# Shaping a minibinder against a DUF309 protein

The surface covered by the binder was largely helical, with a cluster of acidic side chains, a stretch of aromatic and aliphatic ones, and a basic patch. It belonged to a DUF309 domain-containing protein from Bacteriovoracales.

Target sequence: MTSKYYYGQFTEEHLKLLKTGISLYNEEKFWECHEEVEDLWLADYGDDARYVYWVVIQVATSLYHYLDDNLNGAEGMIRKAKRKLEICEKKNVETELLYKYLSWEKFKKIIRKIPEKSKIEDYNELYSFKFKNPNHWDKL

Starting minibinder, 75 residues: SEEEKERRQRAFVERKLKKYADFIEFIAKEFGVSVEEVREMVREIKEEAAASGEIFDLDSVQGMVEELKAIYDAQ

Folding the sequences together gives this model.
């Protein structure tokens, strides 16, 4: 069992575990993505780095609602994702790995452009965003 | 159909809540909190989620873990 009091930054191990979820995201399998990454979140309780997983979960769920034409669901989840991004920054869990492999700066900017009161079209750019292809993540 | 969509959603919510309940019970055993106390907490969360319509809320799961830690720390 992993430590229930572990606090840390986003590491290569976290990135390797996230690979399958990111592949699913890029294939627009957002429901499957959220399921995959949720299991990582549950297994990593007590680890602050799991807030990165949480952002991915909530963005994928938001896009699932977007495709289901459920604006309220998409909006609620993106609002939560924004709060999780703030927590990632506050807890200092972000590392260069996020920026190098997950296009983290662009990802955060696209999320933050979506207004608090939104329209379905405001999610088009987020829906079009793809992470760097995980098959090209060197030595991971 | 609308009715079929609602049935799938309810079934899905139920599976998610069971998954979360199983996880919370596992954590509670590690903190030495009785399974009966945890089941009451989980029952309340299931009722709240069903009433609110918010289906996939790991924030509630995290809140439960924090409550269990507070109980443990108070002993």
């Amino acid at each position: 069992m992993t430590s229930k009091y572990y606090y840390g930054q986003f590491t290569e191990e976290h990135l390797k575990l996230l690979k399958t979820g990111i592949s699913l995201y890029n294939e627009e399998k957002f429901w499957e993505c959220h399921e995959e990454v949720e299991d990582l979140w549950l297994a990593d309780y007590g680890d602050d780095a799991r807030y990165v997983y949480w952002v991915v979960i909530q963005v994928a769920t938001s896009l699932y609602h977007y495709l289901d034409d459920n604006l309220n669901g998409a909006e609620g989840m993106i609002r939560k994702a924004k709060r999780k991004l703030e927590i990632c920054e506050k807890k200092n869990v972000e590392t260069e790995l996020l920026y190098k492999y997950l296009s983290w700066e662009k990802f955060k900017k696209i999320i933050r452009k979506i207004p608090e009161k939104s329209k379905i079209e405001d999610y088009n750019e987020l829906y079009s965003f793809k992470f760097k292809n995980p098959n090209h993540w060197d030595k991971l | 159909s609308e009715e079929e969509k609602e049935r799938r959603q309810r079934a899905f919510v139920e599976r998610k809540l069971k998954k979360y309940a199983d996880f919370i019970e596992f954590i509670a055993k590690e903190f030495g909190v009785s399974v009966e106390e945890v089941r009451e907490m989980v029952r309340e969360i299931k009722e709240e989620a069903a009433a609110s319509g918010e289906i996939f809320d790991l924030d509630s799961v995290q809140g439960m873990v924090e409550e269990l830690k507070a109980i443990y720390d108070a002993q």

Every structure and binding effect described here was a computational prediction, not a measurement. Each trial altered the best design so far, initially the starting one, and was compared with it.

## Trial 1: p.Phe23Gln

Phe23, in the binder's first helix, lay against target Leu42 and Tyr45. Replacing it with glutamine brought a large predicted loss of binding. The variant could not be placed reliably on the target. A flexible, polar amide was probably a poor substitute for a ring covering nonpolar surface.

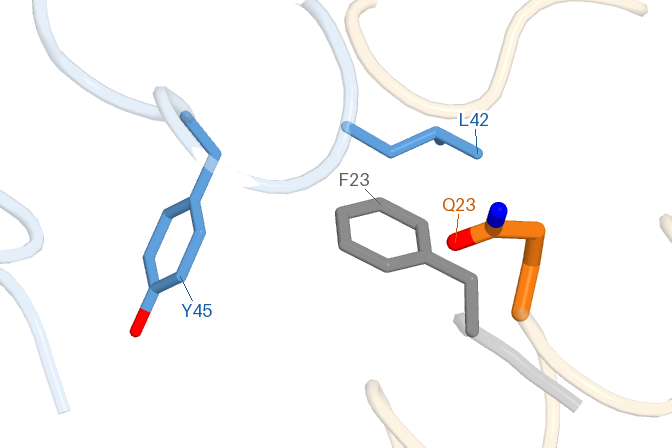
The p.Phe23Gln change, overlaid on the earlier pose near target Leu42 and Tyr45, with the old side chain gray, the new one orange and target residues blue. Each close-up shows one of several predicted models, with close polar atoms joined by dashes; the discussion ignores those that don't recur across predictions.

## Trial 2: p.Phe12Tyr + p.Lys19Tyr + p.Asp59Ala

In the binder's first helix, Phe12 touched target Trp31, while Lys19 formed salt bridges with Glu35, Glu38 and Asp39 and rested on Leu42. Binder Asp59, in the third helix, paired with target Lys80 and Lys84. The variant was predicted to bind far more weakly, and its position was uncertain. Removing complementary charges was a plausible cause, though no single change could be blamed.

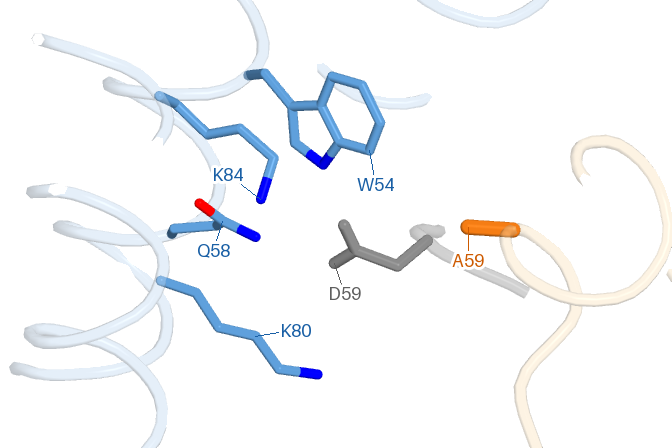
The p.Asp59Ala change, superimposed on the earlier pose beside target Trp54, Gln58, Lys80 and Lys84.

## Trial 3: p.Glu30Trp

Glu30, in the binder's first helix, only grazed target Met1, Lys4 and Tyr45. Tryptophan here was expected to reduce affinity. The indole found no lasting contact, so the change may have surrendered a weak attraction to Lys4 for nothing in return.

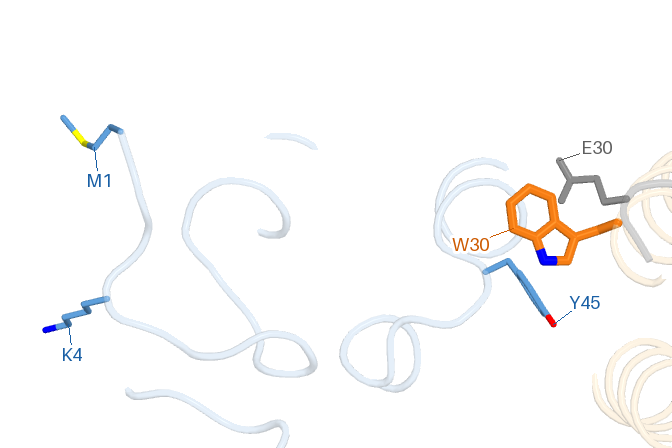
The p.Glu30Trp change with target Met1, Lys4 and Tyr45.

## Trial 4: p.Lys5Gln

Near the start of the binder's first helix, Lys5 made a salt bridge with target Asp68. Glutamine left predicted binding about the same, and the change was not kept. Gln5 had no steady partner, while binder Arg15 gained a salt bridge to target Glu35. The original pair may have contributed little, or the new one may have compensated.

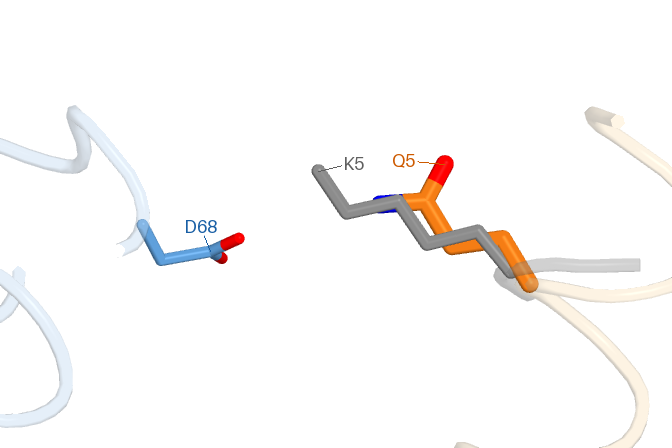
The p.Lys5Gln change with target Asp68.

## Trial 5: p.Phe23Leu + p.Glu30Asp + p.Asp59Thr

Binder Phe23 covered target Leu42 and Tyr45, Glu30 brushed Met1, Lys4 and Tyr45, and Asp59 paired with Lys80 and Lys84. Changing them together gave a much poorer predicted binder with no dependable binding geometry. Leucine offered less surface than phenylalanine and threonine lacked aspartate's charge, but their effects could not be separated from each other or from that of Asp30.

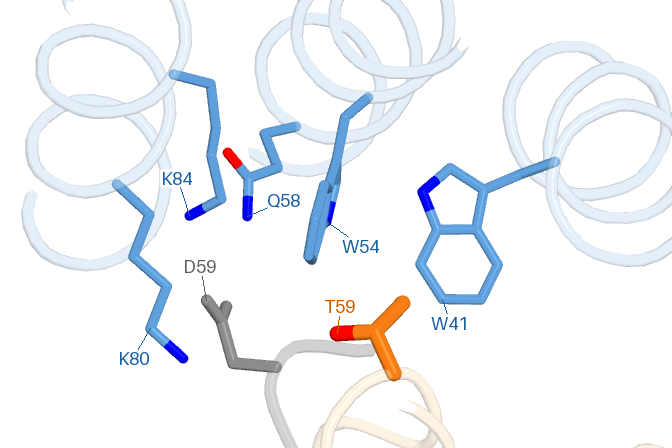
The p.Asp59Thr change, overlaid on the earlier pose near target Trp54, Gln58, Lys80 and Lys84.

## Trial 6: p.Tyr20Lys

Tyr20, in the binder's first helix, both hydrogen-bonded to target Glu38 and lay against it. Lysine was predicted to impair binding severely, and no trustworthy complex emerged. Although a positive charge might seem suited to glutamate, binder Lys16 and Lys19 already engaged Glu38. Tyrosine's rigid ring and hydroxyl were probably worth more than another charge.

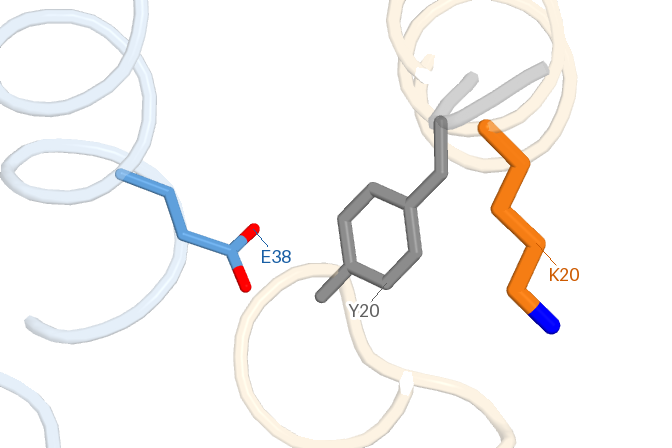
The p.Tyr20Lys change with target Glu38.

## Trial 7: p.Phe12Pro

Binder Phe12 rested on target Trp31 from within the first helix. With proline in its place, predicted affinity was essentially unchanged, and the change was not carried forward. Pro12 made no persistent target contact. Since proline also tends to disturb helices, this suggested that neither the ring contact nor ideal helical geometry mattered much here.

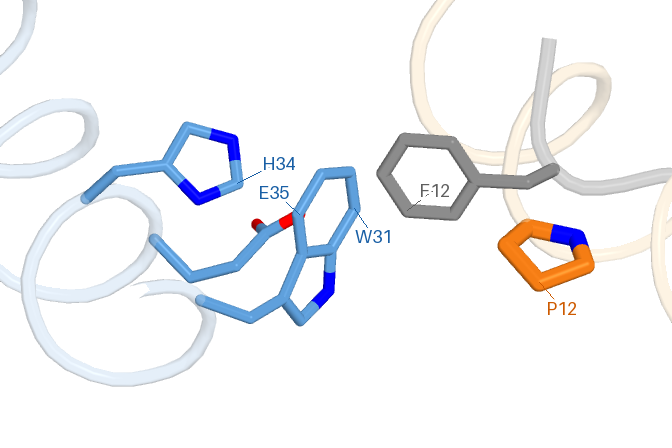
The p.Phe12Pro change with target Trp31, His34 and Glu35.

## Trial 8: p.Leu58Trp

Leu58, in the binder's third helix, nestled against target Glu38, Trp41 and Trp54. A large predicted loss followed its replacement by tryptophan. The binder no longer docked convincingly, probably because the indole was too bulky for a space that leucine already filled.

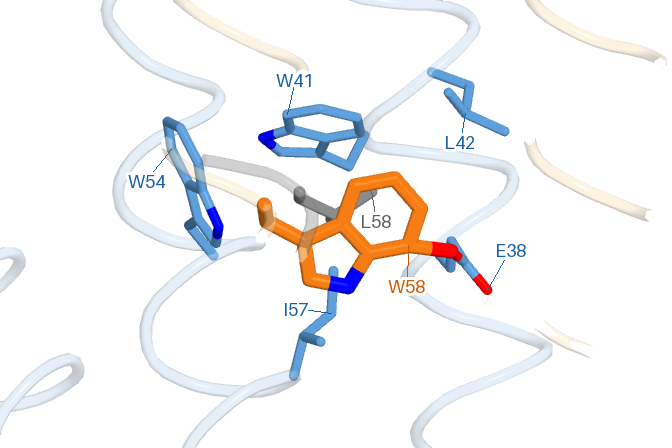
The p.Leu58Trp change among target Glu38, Trp41, Leu42, Trp54 and Ile57.

## Trial 9: p.Phe56Glu

Phe56, in the loop before the binder's third helix, had no consistent target contact. The glutamate variant was predicted to bind much more weakly and lacked a reliable pose. The contacts did not explain this; the long, charged side chain may have suited this loop arrangement poorly.

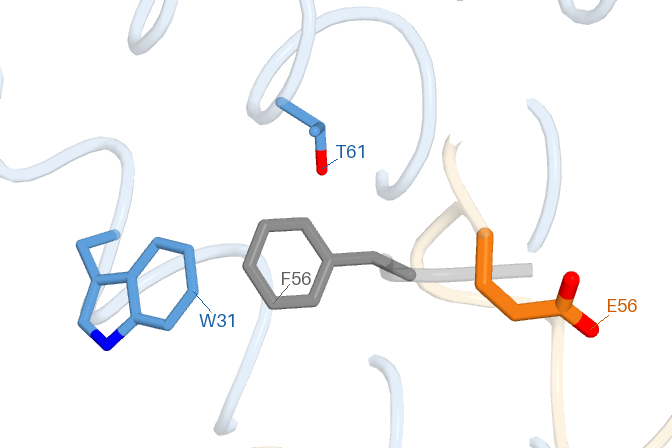
The p.Phe56Glu change, superimposed on the earlier pose near target Trp31 and Thr61.

## Trial 10: p.Asp59Ala

This trial changed only binder Asp59, the salt-bridge partner of target Lys80 and Lys84. Alanine was expected to reduce affinity sharply, and the binder's placement became uncertain. Losing the carboxylate beside the basic patch was the likely reason. This change alone could have accounted for the result of trial 2, without showing that its companions were harmless.

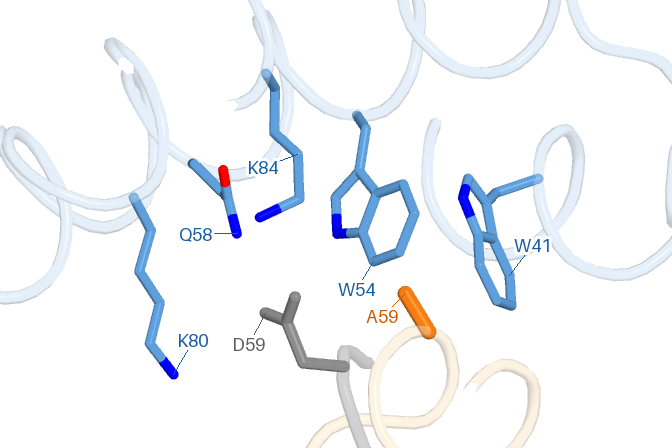
The p.Asp59Ala change, laid over the earlier pose with target Trp41, Trp54, Gln58, Lys80 and Lys84.

## Trial 11: p.Phe23Tyr + p.Phe26Tyr + p.Tyr72Lys

Binder Phe23 lay on target Leu42 and Tyr45, whereas Phe26 in the first helix and Tyr72 in the third made no steady target contact. Together the changes produced a predicted gain, and this became the best design so far.

Tyr23 touched target Trp41 and Leu42 and hydrogen-bonded to Arg50, while Tyr26 and Lys72 stayed unengaged. Binder Phe31 now met target Tyr45, and binder Val61 lost contact with Trp41. Keeping a ring at position 23 while adding a hydroxyl may have helped, but no variant isolated that change.

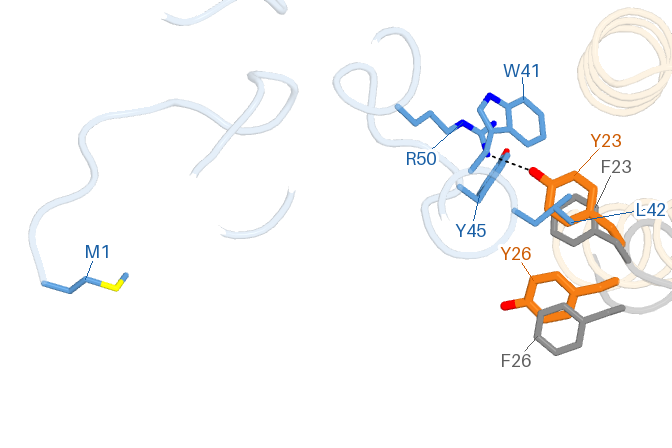
The p.Phe23Tyr + p.Phe26Tyr changes with target Met1, Trp41, Leu42, Tyr45 and Arg50.

## Trial 12: p.Gln62Ile

Gln62, in the binder's third helix, leaned on target Trp54. Isoleucine made the design a far poorer predicted binder, without a credible docking position. Its branched side chain may have fitted badly against the indole. It also could not hydrogen-bond, as Gln62 had done with target Arg50 in the starting design.

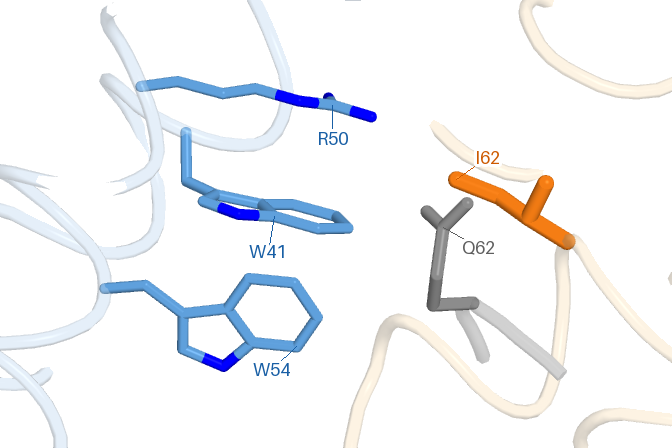
The p.Gln62Ile change, overlaid on the earlier pose beside target Trp41, Arg50 and Trp54.

## Trial 13: p.Ser60Ala

Ser60, early in the binder's third helix, had no regular partner on the target. Alanine was predicted to improve binding and was carried forward.

Ala60 made no steady contact either. Elsewhere, binder Lys19 gained a hydrogen bond to the backbone of target Glu35 and packing against Glu38, and binder Tyr20 reached Leu42. Binder Tyr23 lost its contacts with Trp41 and Arg50, and Phe31 left Tyr45. The benefit was probably indirect, perhaps because alanine favors a helix more than serine does.

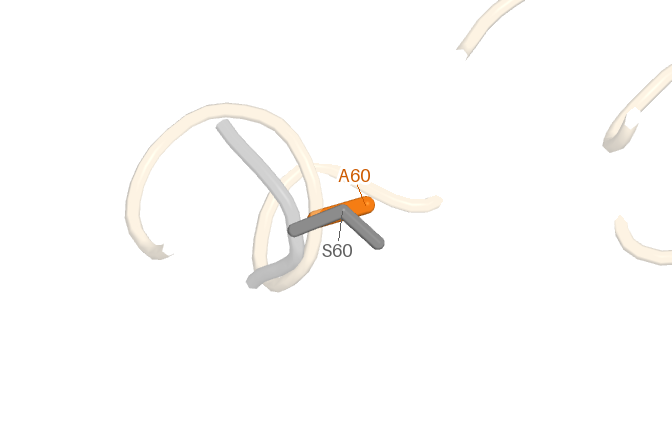
The p.Ser60Ala change, with no target residue close enough to be drawn.

## Trial 14: p.Phe12Ile + p.Lys19Glu + p.Asp59Thr

Binder Phe12 now only skimmed target Trp31. Lys19 engaged target Glu35, Glu38, Asp39 and Leu42, while binder Asp59 hydrogen-bonded to Gln58, lay against Lys80 and paired with Lys84. The combination was predicted to impair binding greatly, leaving no well-defined complex. Glu19 would have faced like charges, and Thr59 could not form a salt bridge. Either might have sufficed, but the trial could not apportion the effect.

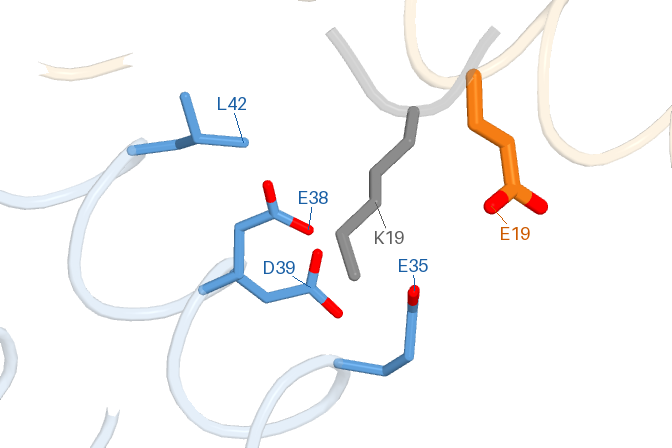
The p.Lys19Glu change, superimposed on the earlier pose near target Glu35, Glu38, Asp39 and Leu42.

## Trial 15: p.Phe56Asp

In the best design so far, the binder's loop residue Phe56 had come to rest on target Trp31, His34 and Thr61. The aspartate variant was predicted to bind more tightly, and it became the new best design so far.

Asp56 hydrogen-bonded to His34 and packed against His34 and Thr61, while binder Lys19 lost touch with target Leu42. A short polar side chain may have reached the histidine with better geometry than glutamate could in trial 9. That trial used a different background, however, so length was not the only variable.

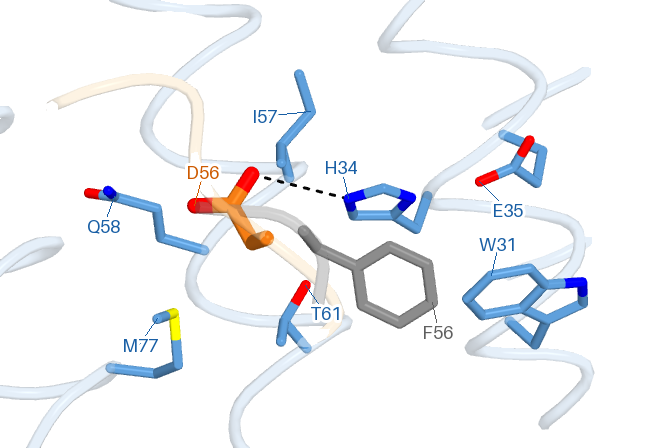
The p.Phe56Asp change with target Trp31, His34, Thr61 and neighboring residues.

## Trial 16: p.Asp56Thr

Binder Asp56 hydrogen-bonded to target His34 and sat against it and Thr61. Threonine made no appreciable difference to predicted binding, so aspartate stayed.

Thr56 touched target Thr61 and Met77. Binder Glu54 gained a hydrogen bond to target His65 and contact with Met77, binder Ile55 met His34, and the salt bridge from binder Arg15 to Glu35 disappeared. The new contacts may have offset those lost, suggesting that compact size mattered more than charge at position 56.

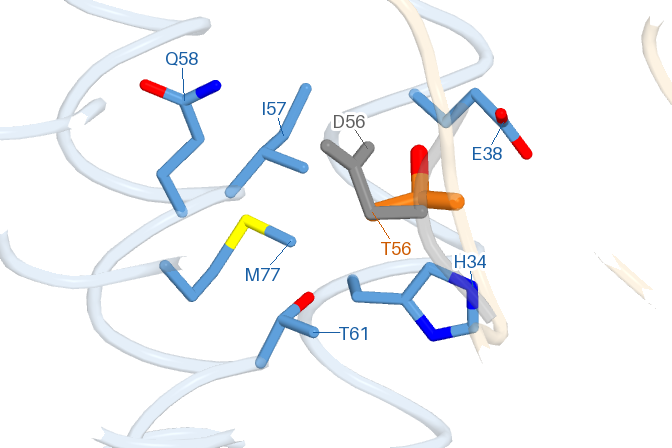
The p.Asp56Thr change with target His34, Thr61, Met77 and neighboring residues.

## The best design and what the target favors

The best design overall came from trial 15 and carried p.Phe23Tyr + p.Phe26Tyr + p.Phe56Asp + p.Ser60Ala + p.Tyr72Lys. It was a far better predicted binder than the starting design, with a confidently modelled interface.

Final sequence: SEEEKERRQRAFVERKLKKYADYIEYIAKEFGVSVEEVREMVREIKEEAAASGEIDDLDAVQGMVEELKAIKDAQ

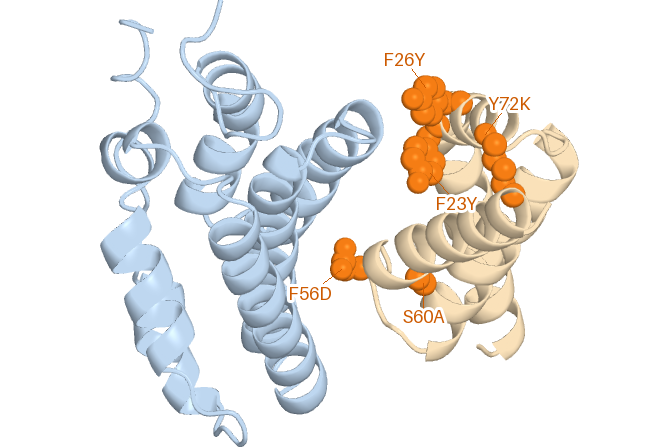
The whole final complex, with the target pale blue, the binder pale orange and the side chains that differ from the start shown as orange spheres.

The predictions favored complementary charge on both charged patches. Binder Arg15, Lys16, Lys19 and Lys46 faced the acidic cluster of target Glu35, Glu38 and Asp39, although of these only Lys19 was varied, and never alone. Binder Asp59 paired with target Lys80 and Lys84, and every variant lacking it showed a large predicted loss.

On the nonpolar surface, the predictions favored tyrosine at binder position 20, against target Glu38 and Leu42, and an aromatic ring at 23, over Leu42. Binder Leu58 suited target Trp41, Trp54 and Ile57, and binder Gln62 suited Trp54. Binder Tyr26, Ile27 and Val65 covered target Tyr45. In the final background, a compact polar residue was preferred at binder position 56, near target Thr61, as was alanine at 60, while positions 5 and 12 had tolerated losing their contacts in the starting design.

The predictions argued against removing the charge at binder position 59, adding bulk at 58, or placing lysine at 20, glutamine at 23, tryptophan at 30 or isoleucine at 62. Glutamate was also disfavored at 56 in the starting background and, less certainly, at 19, where it would face the target's own acids.